Designing a minibinder against an HTH arsR-type domain-containing protein

The surface that concerns us belongs to an HTH arsR-type domain-containing protein. It combines a helical stretch, rich in serines and basic side chains, with neighbouring strands that carry tyrosines, a valine and a lysine.

Target sequence: MNNNVELCQCKEVQDQVVKNIKESIPDEAVVQKLAELFKVFGDGTRLKIIYALLQKELCVCDICEIVEMSQSSVSHQLRLLKTTGLVKYRKEGKTVFYSLDDEHVNSIFSVGLSHIKHKLNI

Starting binder, 68 residues: MKNPADKQDFLNAVLLPYEGEDRAEILAGLTPEEREAYLYFSARINAAGGEEAFEEVARELRRWLRQQ

Structure prediction before any mutation:
Amino acid sequence: MNNNVELCQCKEVQDQVVKNIKESIPDEAVVQKLAELFKVFGDGTRLKIIYALLQKELCVCDICEIVEMSQSSVSHQLRLLKTTGLVKYRKEGKTVFYSLDDEHVNSIFSVGLSHIKHKLNI
Amino acid sequence: MKNPADKQDFLNAVLLPYEGEDRAEILAGLTPEEREAYLYFSARINAAGGEEAFEEVARELRRWLRQQ
């Protein structure tokens, strides 16, 4: 009776949804930059530094104390974070302060942390 | 530069990613010998492909600073 209409309608809705999603995928260059962003987040050491900077703008010495790492190791990580646009610095006399580059970095980390805490019931 | 604080400032200037006017200001404040060392070590740091290479340059820089 109405079997062909249901099958065709489900197929047409599915085909239309699939087509719309396919056409809305961001350009490959954007996808690659997004993947690179998440690769930078994919390191425990960098996540600790990002967490510290989420709380407050900090000088290199303070970061080293908080994350319990050497100056050269922290400096290397800050260079990577700066190059990828996740942190910024400002120089005040001889002291250099680091902070997260913008509110997007803050939001990405905070939502990710919130998600993990929810999954772990903490 | 014999002062430990000035050596620390130099170390930071090499290891941290200063750009543009901040880099130019650093260069302008250095003696010719210090400027040559800064350019040498900062180029090595920029070319370091990973943590081990970065640490090797940092060790060489600290060694050079001890001799100043």
């Amino acid at each position: 009776m109405n079997n062909n209409v249901e099958l065709c309608q489900c197929k047409e809705v599915q085909d239309q949804v699939v087509k719309n999603i396919k056409e809305s995928i961001p350009d490959e260059a954007v996808v690659q930059k997004l993947a690179e962003l998440f690769k930078v987040f994919g390191d425990g050491t960098r996540l600790k530094i990002i967490y510290a900077l989420l709380q407050k703008e900090l000088c290199v010495c303070d970061i080293c104390e908080i994350v319990e790492m050497s100056q050269s190791s922290v400096s290397h990580q800050l260079r990577l974070l700066k190059t990828t646009g996740l942190v910024k610095y400002r120089k005040e006399g001889k002291t250099v302060f680091y902070s997260l580059d913008d509110e997007h970095v803050n939001s990405i980390f905070s939502v990710g942390l919130s998600h993990i805490k929810h999954k772990l019931n903490i | 530069m014999k002062n430990p604080a000035d050596k620390q400032d130099f170390l930071n200037a090499v290891l941290l990613p200063y750009e543009g006017e901040d880099r130019a200001e650093i260069l302008a404040g250095l003696t010719p010998e210090e400027r040559e060392a800064y350019l040498y070590f900062s180029a090595r740091i920029n070319a370091a492909g990973g943590e081990e290479a970065f640490e090797e340059v940092a060790r060489e820089l600290r060694r050079w600073l001890r001799q100043q």

Every structure and binding change here is computed by a model that judges predicted interfaces, and none is measured. Each variant edits the current lead, the best binder so far. We begin with the starting design, which the model cannot place reliably on the target.

1. Take threonine in place of Asp9, in the binder's first helix, where we have no dependable contacts to go on. Is predicted binding increased, decreased or unchanged? Result: Essentially unchanged. The binder still has no settled position, so contacts offer no explanation, and we keep the starting design.

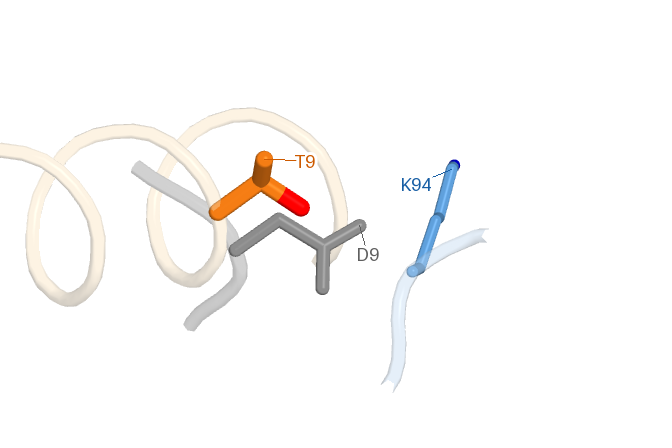
Threonine in place of Asp9 near target Lys94, with the old side chain gray, the new one orange and the target blue. The close-ups each come from a single predicted structure, whose polar contacts are dashed; the text goes by what most predictions agree on, which may be fewer bonds.

2. Now put leucine in place of Glu55, a fourth-helix residue whose contacts are likewise unknown. Does this disrupt association with the target? Result: No, predicted association is promoted. The binder takes a definite position, with Leu55 against target Ser72. An uncharged side chain probably lies there more easily than a carboxylate, which is costly to withdraw from water. This variant becomes the current lead.

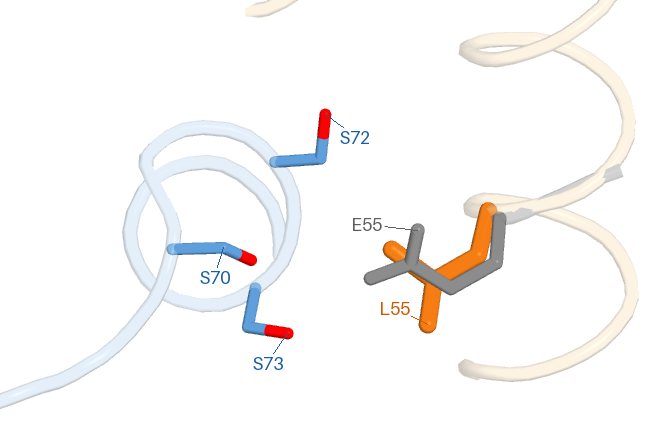
Leucine in place of Glu55, with target Ser70, Ser72 and Ser73.

3. In the same helix, consider proline in place of Glu51 and tyrosine in place of Phe54. Both original residues rest against target His76, and the phenylalanine also meets target Ser75 and Arg79. Gain, loss or no change? Result: A large predicted loss. The binder's placement becomes uncertain. Proline may disturb the helix, or tyrosine's hydroxyl may crowd the interface, but we cannot separate the two.

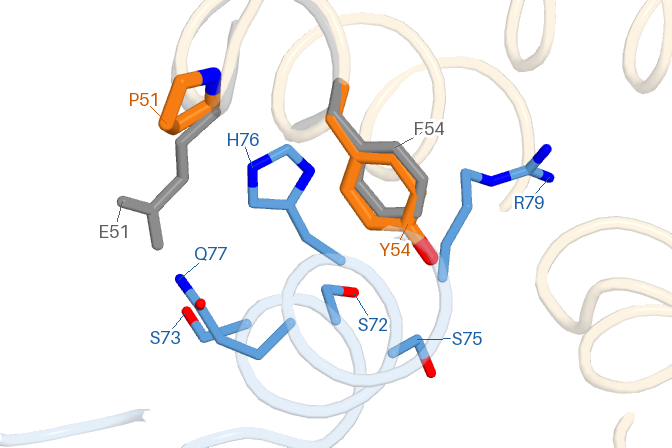
Proline in place of Glu51 and tyrosine in place of Phe54, overlaid on the earlier pose beside target Ser75, His76 and Arg79.

4. Next comes arginine in place of Glu19, a loop residue with a salt bridge to target Lys82 and a backbone hydrogen bond to target Tyr89. Does predicted binding rise, fall or hold? Result: It falls sharply. No reliable complex emerges. The likely cause is charge reversal, which turns attraction to the lysine into repulsion.

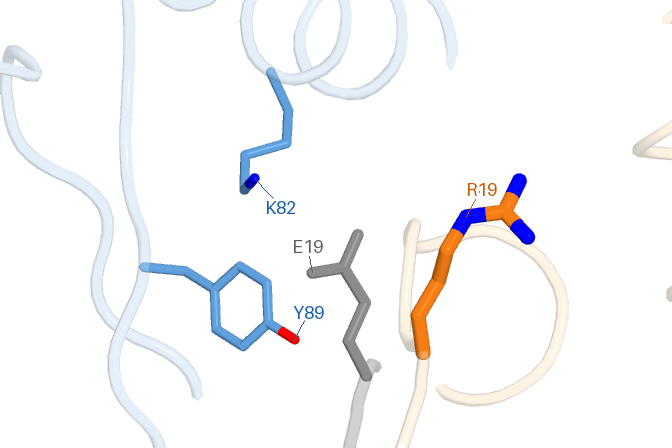
Arginine in place of Glu19, with target Lys82 and Tyr89.

5. Try glutamate in place of Asp6 and leucine in place of Glu51. The first-helix aspartate forms a salt bridge with target Lys94, while Glu51 lies against target His76. Is association disrupted? Result: Yes, severely, in the prediction. The model no longer settles on an arrangement. A longer acid may misalign the bridge, or leucine may suit the histidine's polar surroundings poorly.

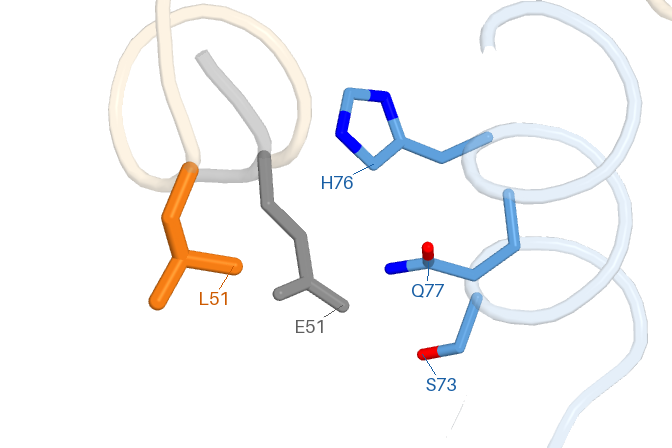
Leucine in place of Glu51, overlaid on the earlier pose beside target Ser73, His76 and Gln77.

6. Consider valine in place of Ile26, in the second helix, and alanine in place of Glu36, in the third. The isoleucine only grazes target Lys91, and the glutamate has no lasting target contact. Gain, loss or no change? Result: A large predicted gain, and both edits enter the current lead. Neither new residue holds on to the target, but contacts shift elsewhere. Binder Asp9 moves its salt bridge from target Lys94 to target Lys91, binder Asp22 settles against target Tyr89, and binder Asn12 loses its hydrogen bond to target Gln71. The binder may be seated a little differently, though the contacts do not show how either edit would cause that.

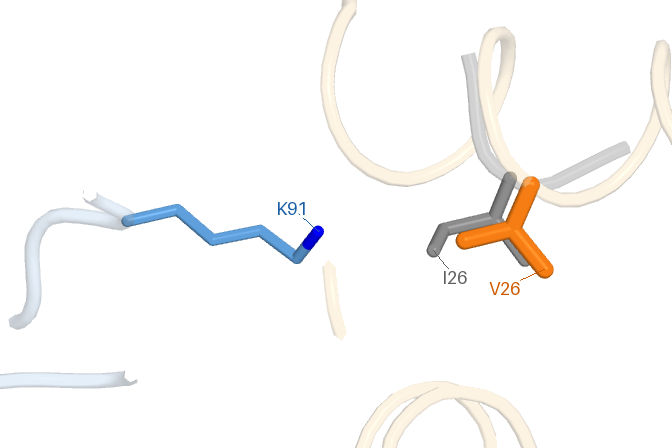
Valine in place of Ile26, with target Lys91.

7. Now take tyrosine in place of Leu16 and glutamate in place of Asp22. The leucine, ending the first helix, nestles among target Ser75, Val96 and Tyr98. The second-helix aspartate hydrogen-bonds to target Tyr89 and lies against it and target Lys91. Is predicted binding increased, decreased or unchanged? Result: Greatly decreased. The binder cannot be placed with confidence. Both replacements are larger, so either could overfill a close-fitting site.

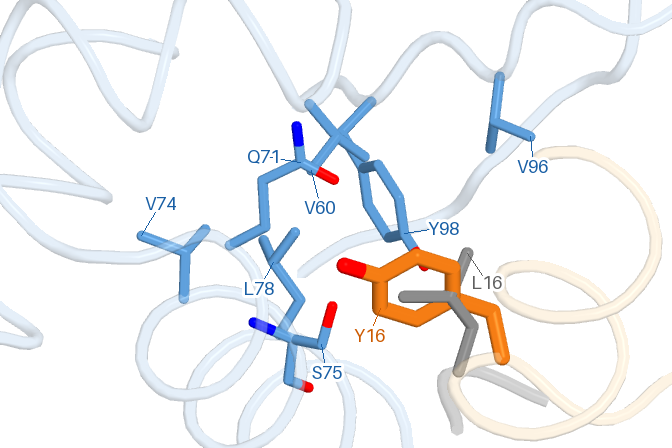
Tyrosine in place of Leu16, overlaid on the earlier pose beside target Ser75, Leu78, Val96 and Tyr98.

8. Suppose we put valine in place of Leu15 and tryptophan in place of Phe54. The first-helix leucine touches target Ser75 and makes a backbone hydrogen bond to target Arg79, while the phenylalanine covers target Ser75 and His76. Does this disrupt association? Result: Yes, predicted association is badly disrupted. Trp54 keeps the same partners. Val15 keeps the backbone bond but loses the serine, and binder Gln8 loses its hydrogen bond to target Gln71. Valine may be too short, or tryptophan's bulk may displace the binder.

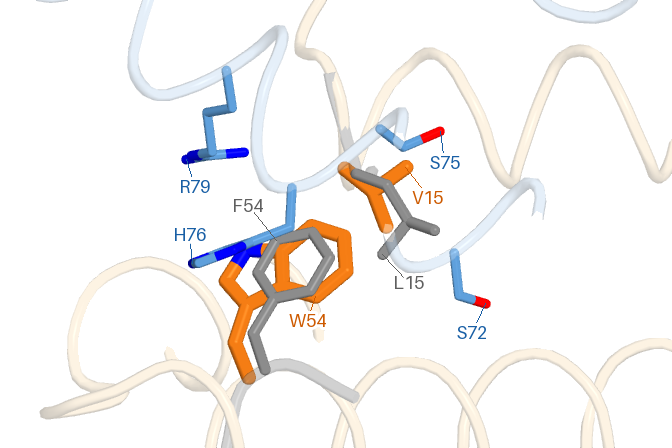
Valine in place of Leu15 and tryptophan in place of Phe54, with target Ser75, His76 and Arg79.

9. Try glycine in place of Pro17 and alanine in place of Glu52. The loop proline leans on target Arg79 and makes a backbone hydrogen bond to target Lys82; the fourth-helix glutamate has no persistent target partner. Gain, loss or no change? Result: A predicted gain, and the current lead takes both edits. Gly17 gives up the arginine contact but keeps the backbone bond, and binder Leu16 adds its own to target Lys82. Ala52 makes no steady contact. Removing proline's ring may let the backbone turn toward the lysine, although neither edit is tested alone.

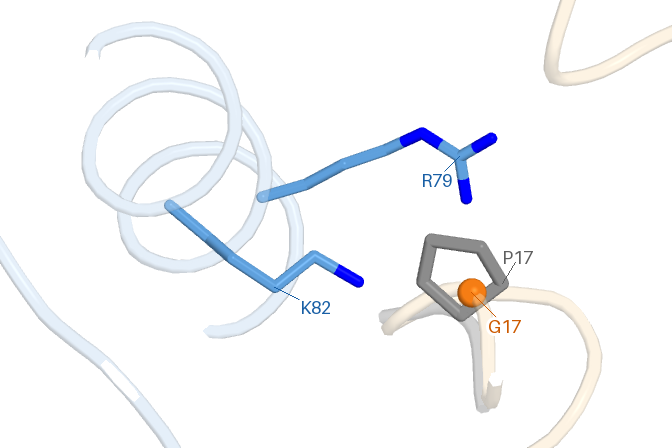
Glycine in place of Pro17, with target Arg79 and Lys82.

10. Next are lysine in place of Gln8 and methionine in place of Leu16, both in the first helix. The glutamine hydrogen-bonds to target Gln71, and the leucine's side chain meets target Ser75, Leu78, Val96 and Tyr98. Does predicted binding rise, fall or hold? Result: It falls steeply. Lys8 loses the hydrogen bond and merely brushes target Cys61, while Met16 trades target Val96 for target Arg79. Binder Tyr18 gains contact with target Tyr89, and binder Glu51 a hydrogen bond to target Ser73. These apparently cannot offset the lost bond, the altered packing, or both.

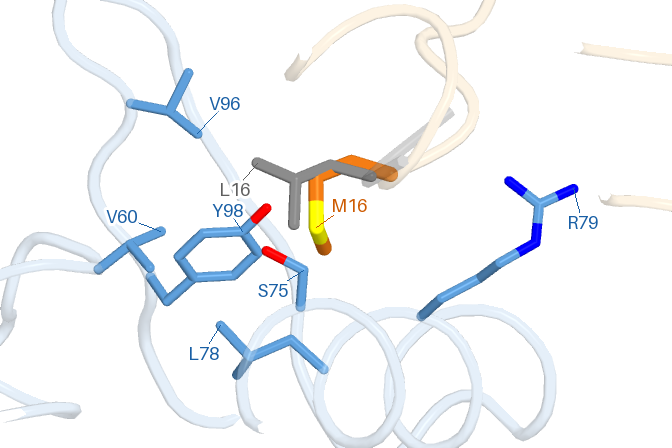
Methionine in place of Leu16, with target Ser75, Leu78, Arg79, Val96 and Tyr98.

11. Now take a single edit, glycine in place of Leu16, whose side chain sits among target Ser75, Leu78, Val96 and Tyr98. Is association disrupted? Result: Yes, predicted association is much weaker. The backbone bond to target Lys82 survives, but the side-chain packing disappears. Binder Asn12 gains a hydrogen bond to target Gln71 and binder Tyr18 meets target Tyr89, without making up the difference. Because this edit stands alone, we can infer that filling this largely hydrophobic patch matters.

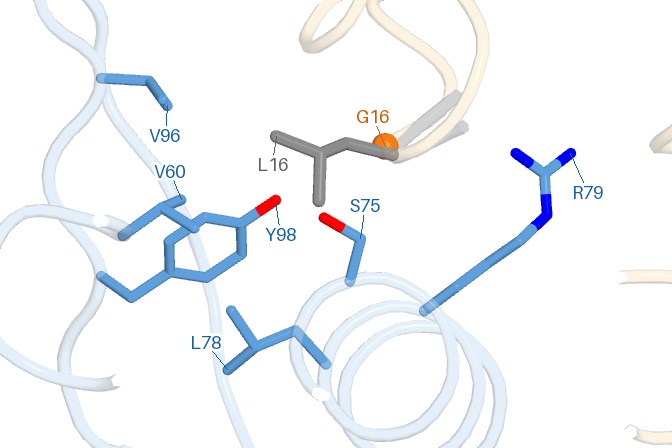
Glycine in place of Leu16, with target Ser75, Leu78, Val96 and Tyr98.

12. Consider asparagine in place of Gly17, the loop residue whose only contact is a backbone hydrogen bond to target Lys82. Gain, loss or no change? Result: No appreciable predicted change, so glycine stays. Asn17 keeps the bond and adds contact with target Arg79. Proline also touches that arginine, which suggests that this contact counts for less than an accommodating backbone.

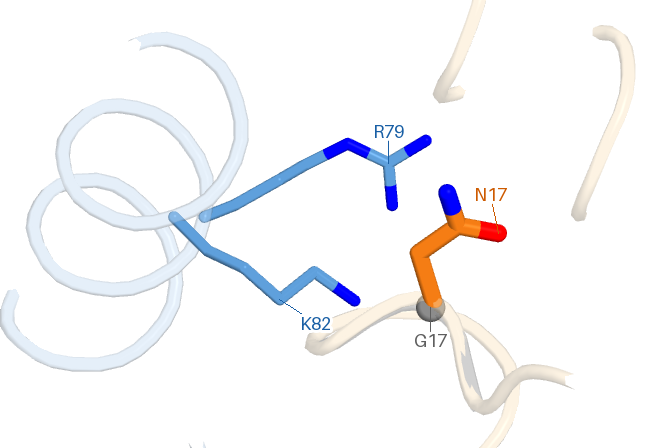
Asparagine in place of Gly17, with target Arg79 and Lys82.

13. In the fourth helix, put aspartate in place of Leu55 and asparagine in place of Ala58. The leucine rests on target Ser72, which the alanine only just reaches. Is predicted binding increased, decreased or unchanged? Result: Decreased. Both new residues hydrogen-bond to that serine, binder Glu51 bonds to target Ser73, and binder Tyr18 meets target Tyr89. However, binder Gln8, Leu15 and Leu16 lose contact with target Gln71, Ser75 and Leu78, respectively. The new bonds must compete with water and probably do not repay the lost packing.

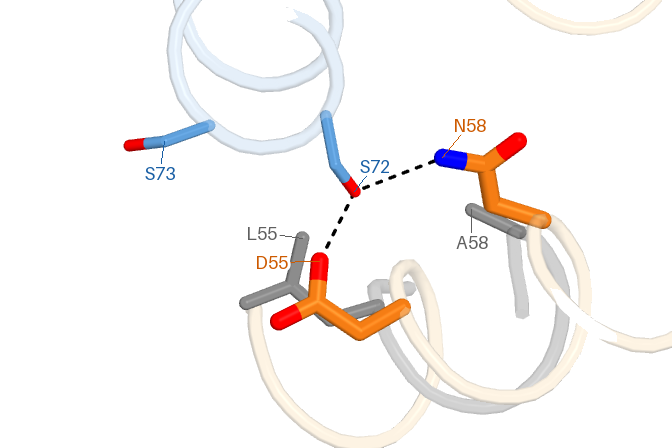
Aspartate in place of Leu55 and asparagine in place of Ala58, with target Ser72 and Ser73.

14. Try proline in place of Leu15 and threonine in place of Glu51. The leucine touches target Ser75 and has a backbone bond to target Arg79; the glutamate lies against target His76. Does this disrupt association? Result: Yes, the predicted disruption is severe. The binder has no dependable position. Proline lacks the amide hydrogen used in helical bonding, and threonine is a poor helix former, so either could distort the binding face.

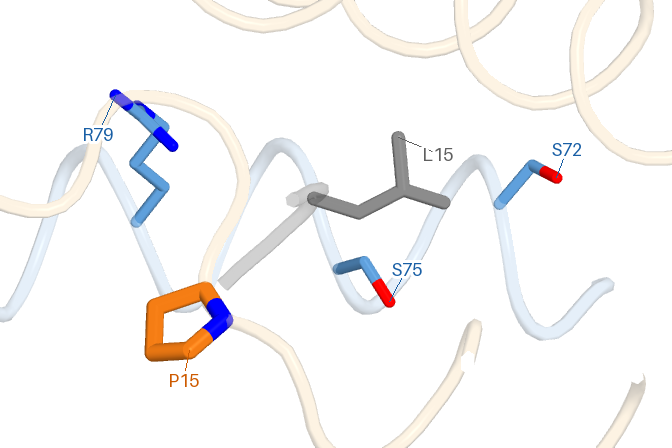
Proline in place of Leu15, overlaid on the earlier pose beside target Ser72, Ser75 and Arg79.

15. Take serine in place of Leu16 and tryptophan in place of Asp22. The leucine fills the patch around target Leu78, Val96 and Tyr98, while the aspartate bonds to target Tyr89 and touches target Lys91. Gain, loss or no change? Result: A large predicted loss. The model finds no convincing complex. Serine is probably too small and polar for the patch, and tryptophan may not fit where a compact acid sits.

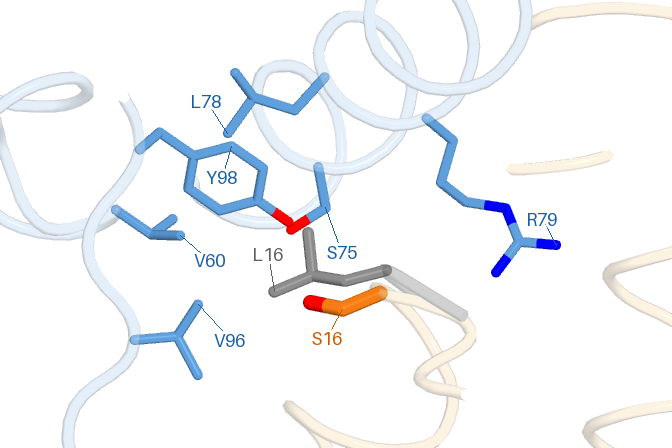
Serine in place of Leu16, with target Ser75, Leu78, Val96 and Tyr98.

16. Consider phenylalanine in place of Asn46, in the third helix, and tyrosine in place of Arg62, in the fourth. The original residues hydrogen-bond to target Arg79 and Ser72, respectively. Does predicted binding rise, fall or hold? Result: It falls. Phe46 makes no lasting target contact, and Tyr62 only skims target Gln71 and Ser72. The rings seem to give up hydrogen bonds without adding useful packing, though we cannot say which edit costs more.

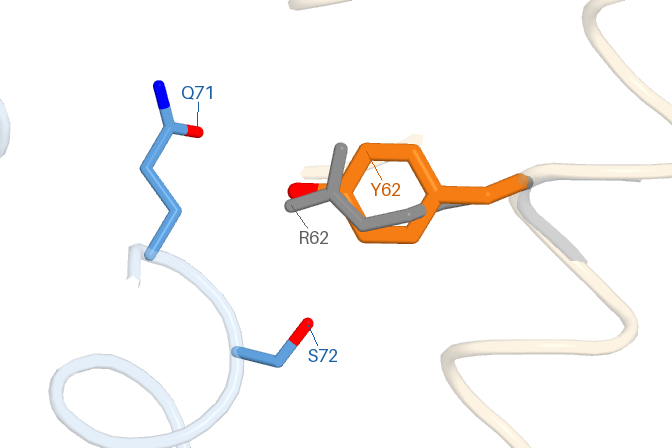
Tyrosine in place of Arg62, with target Gln71 and Ser72.

The best design overall is variant 9, with a confidently modelled interface and far better predicted binding than the start. It carries leucine in place of Glu55, valine in place of Ile26, alanine in place of Glu36, glycine in place of Pro17 and alanine in place of Glu52.

Final binder: MKNPADKQDFLNAVLLGYEGEDRAEVLAGLTPEERAAYLYFSARINAAGGEAAFLEVARELRRWLRQQ

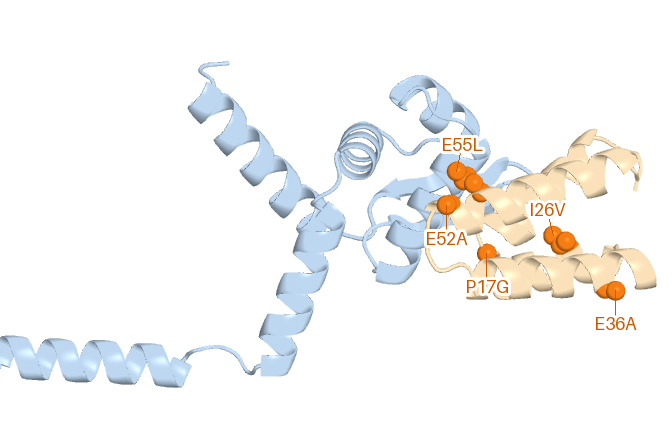
The whole final complex, with the target pale blue, the binder pale orange and side chains that differ from the start as orange spheres.

So what does this target want? The predictions favor leucine at binder position 16, filling the patch of target Ser75, Leu78, Val96 and Tyr98, an acid at binder position 19 facing target Lys82, and leucine at binder position 55 over target Ser72. Single edits support each of these.

With less certainty, since the evidence comes from paired edits, they favor keeping binder Leu15, Glu51 and Phe54 along target Ser75 and His76, short acids at binder positions 6 and 22 near target Lys94 and Lys91, and hydrogen bonds from binder Gln8, Asn46 and Arg62 to target Gln71, Arg79 and Ser72. At binder position 17, glycine and asparagine serve about equally, each keeping the backbone bond to target Lys82.

The predictions argue against stripping the side chain from binder position 16 or reversing the charge at position 19. More tentatively, they discourage larger rings at close contacts, prolines in the contacting helices, and trading established packing for extra hydrogen bonds.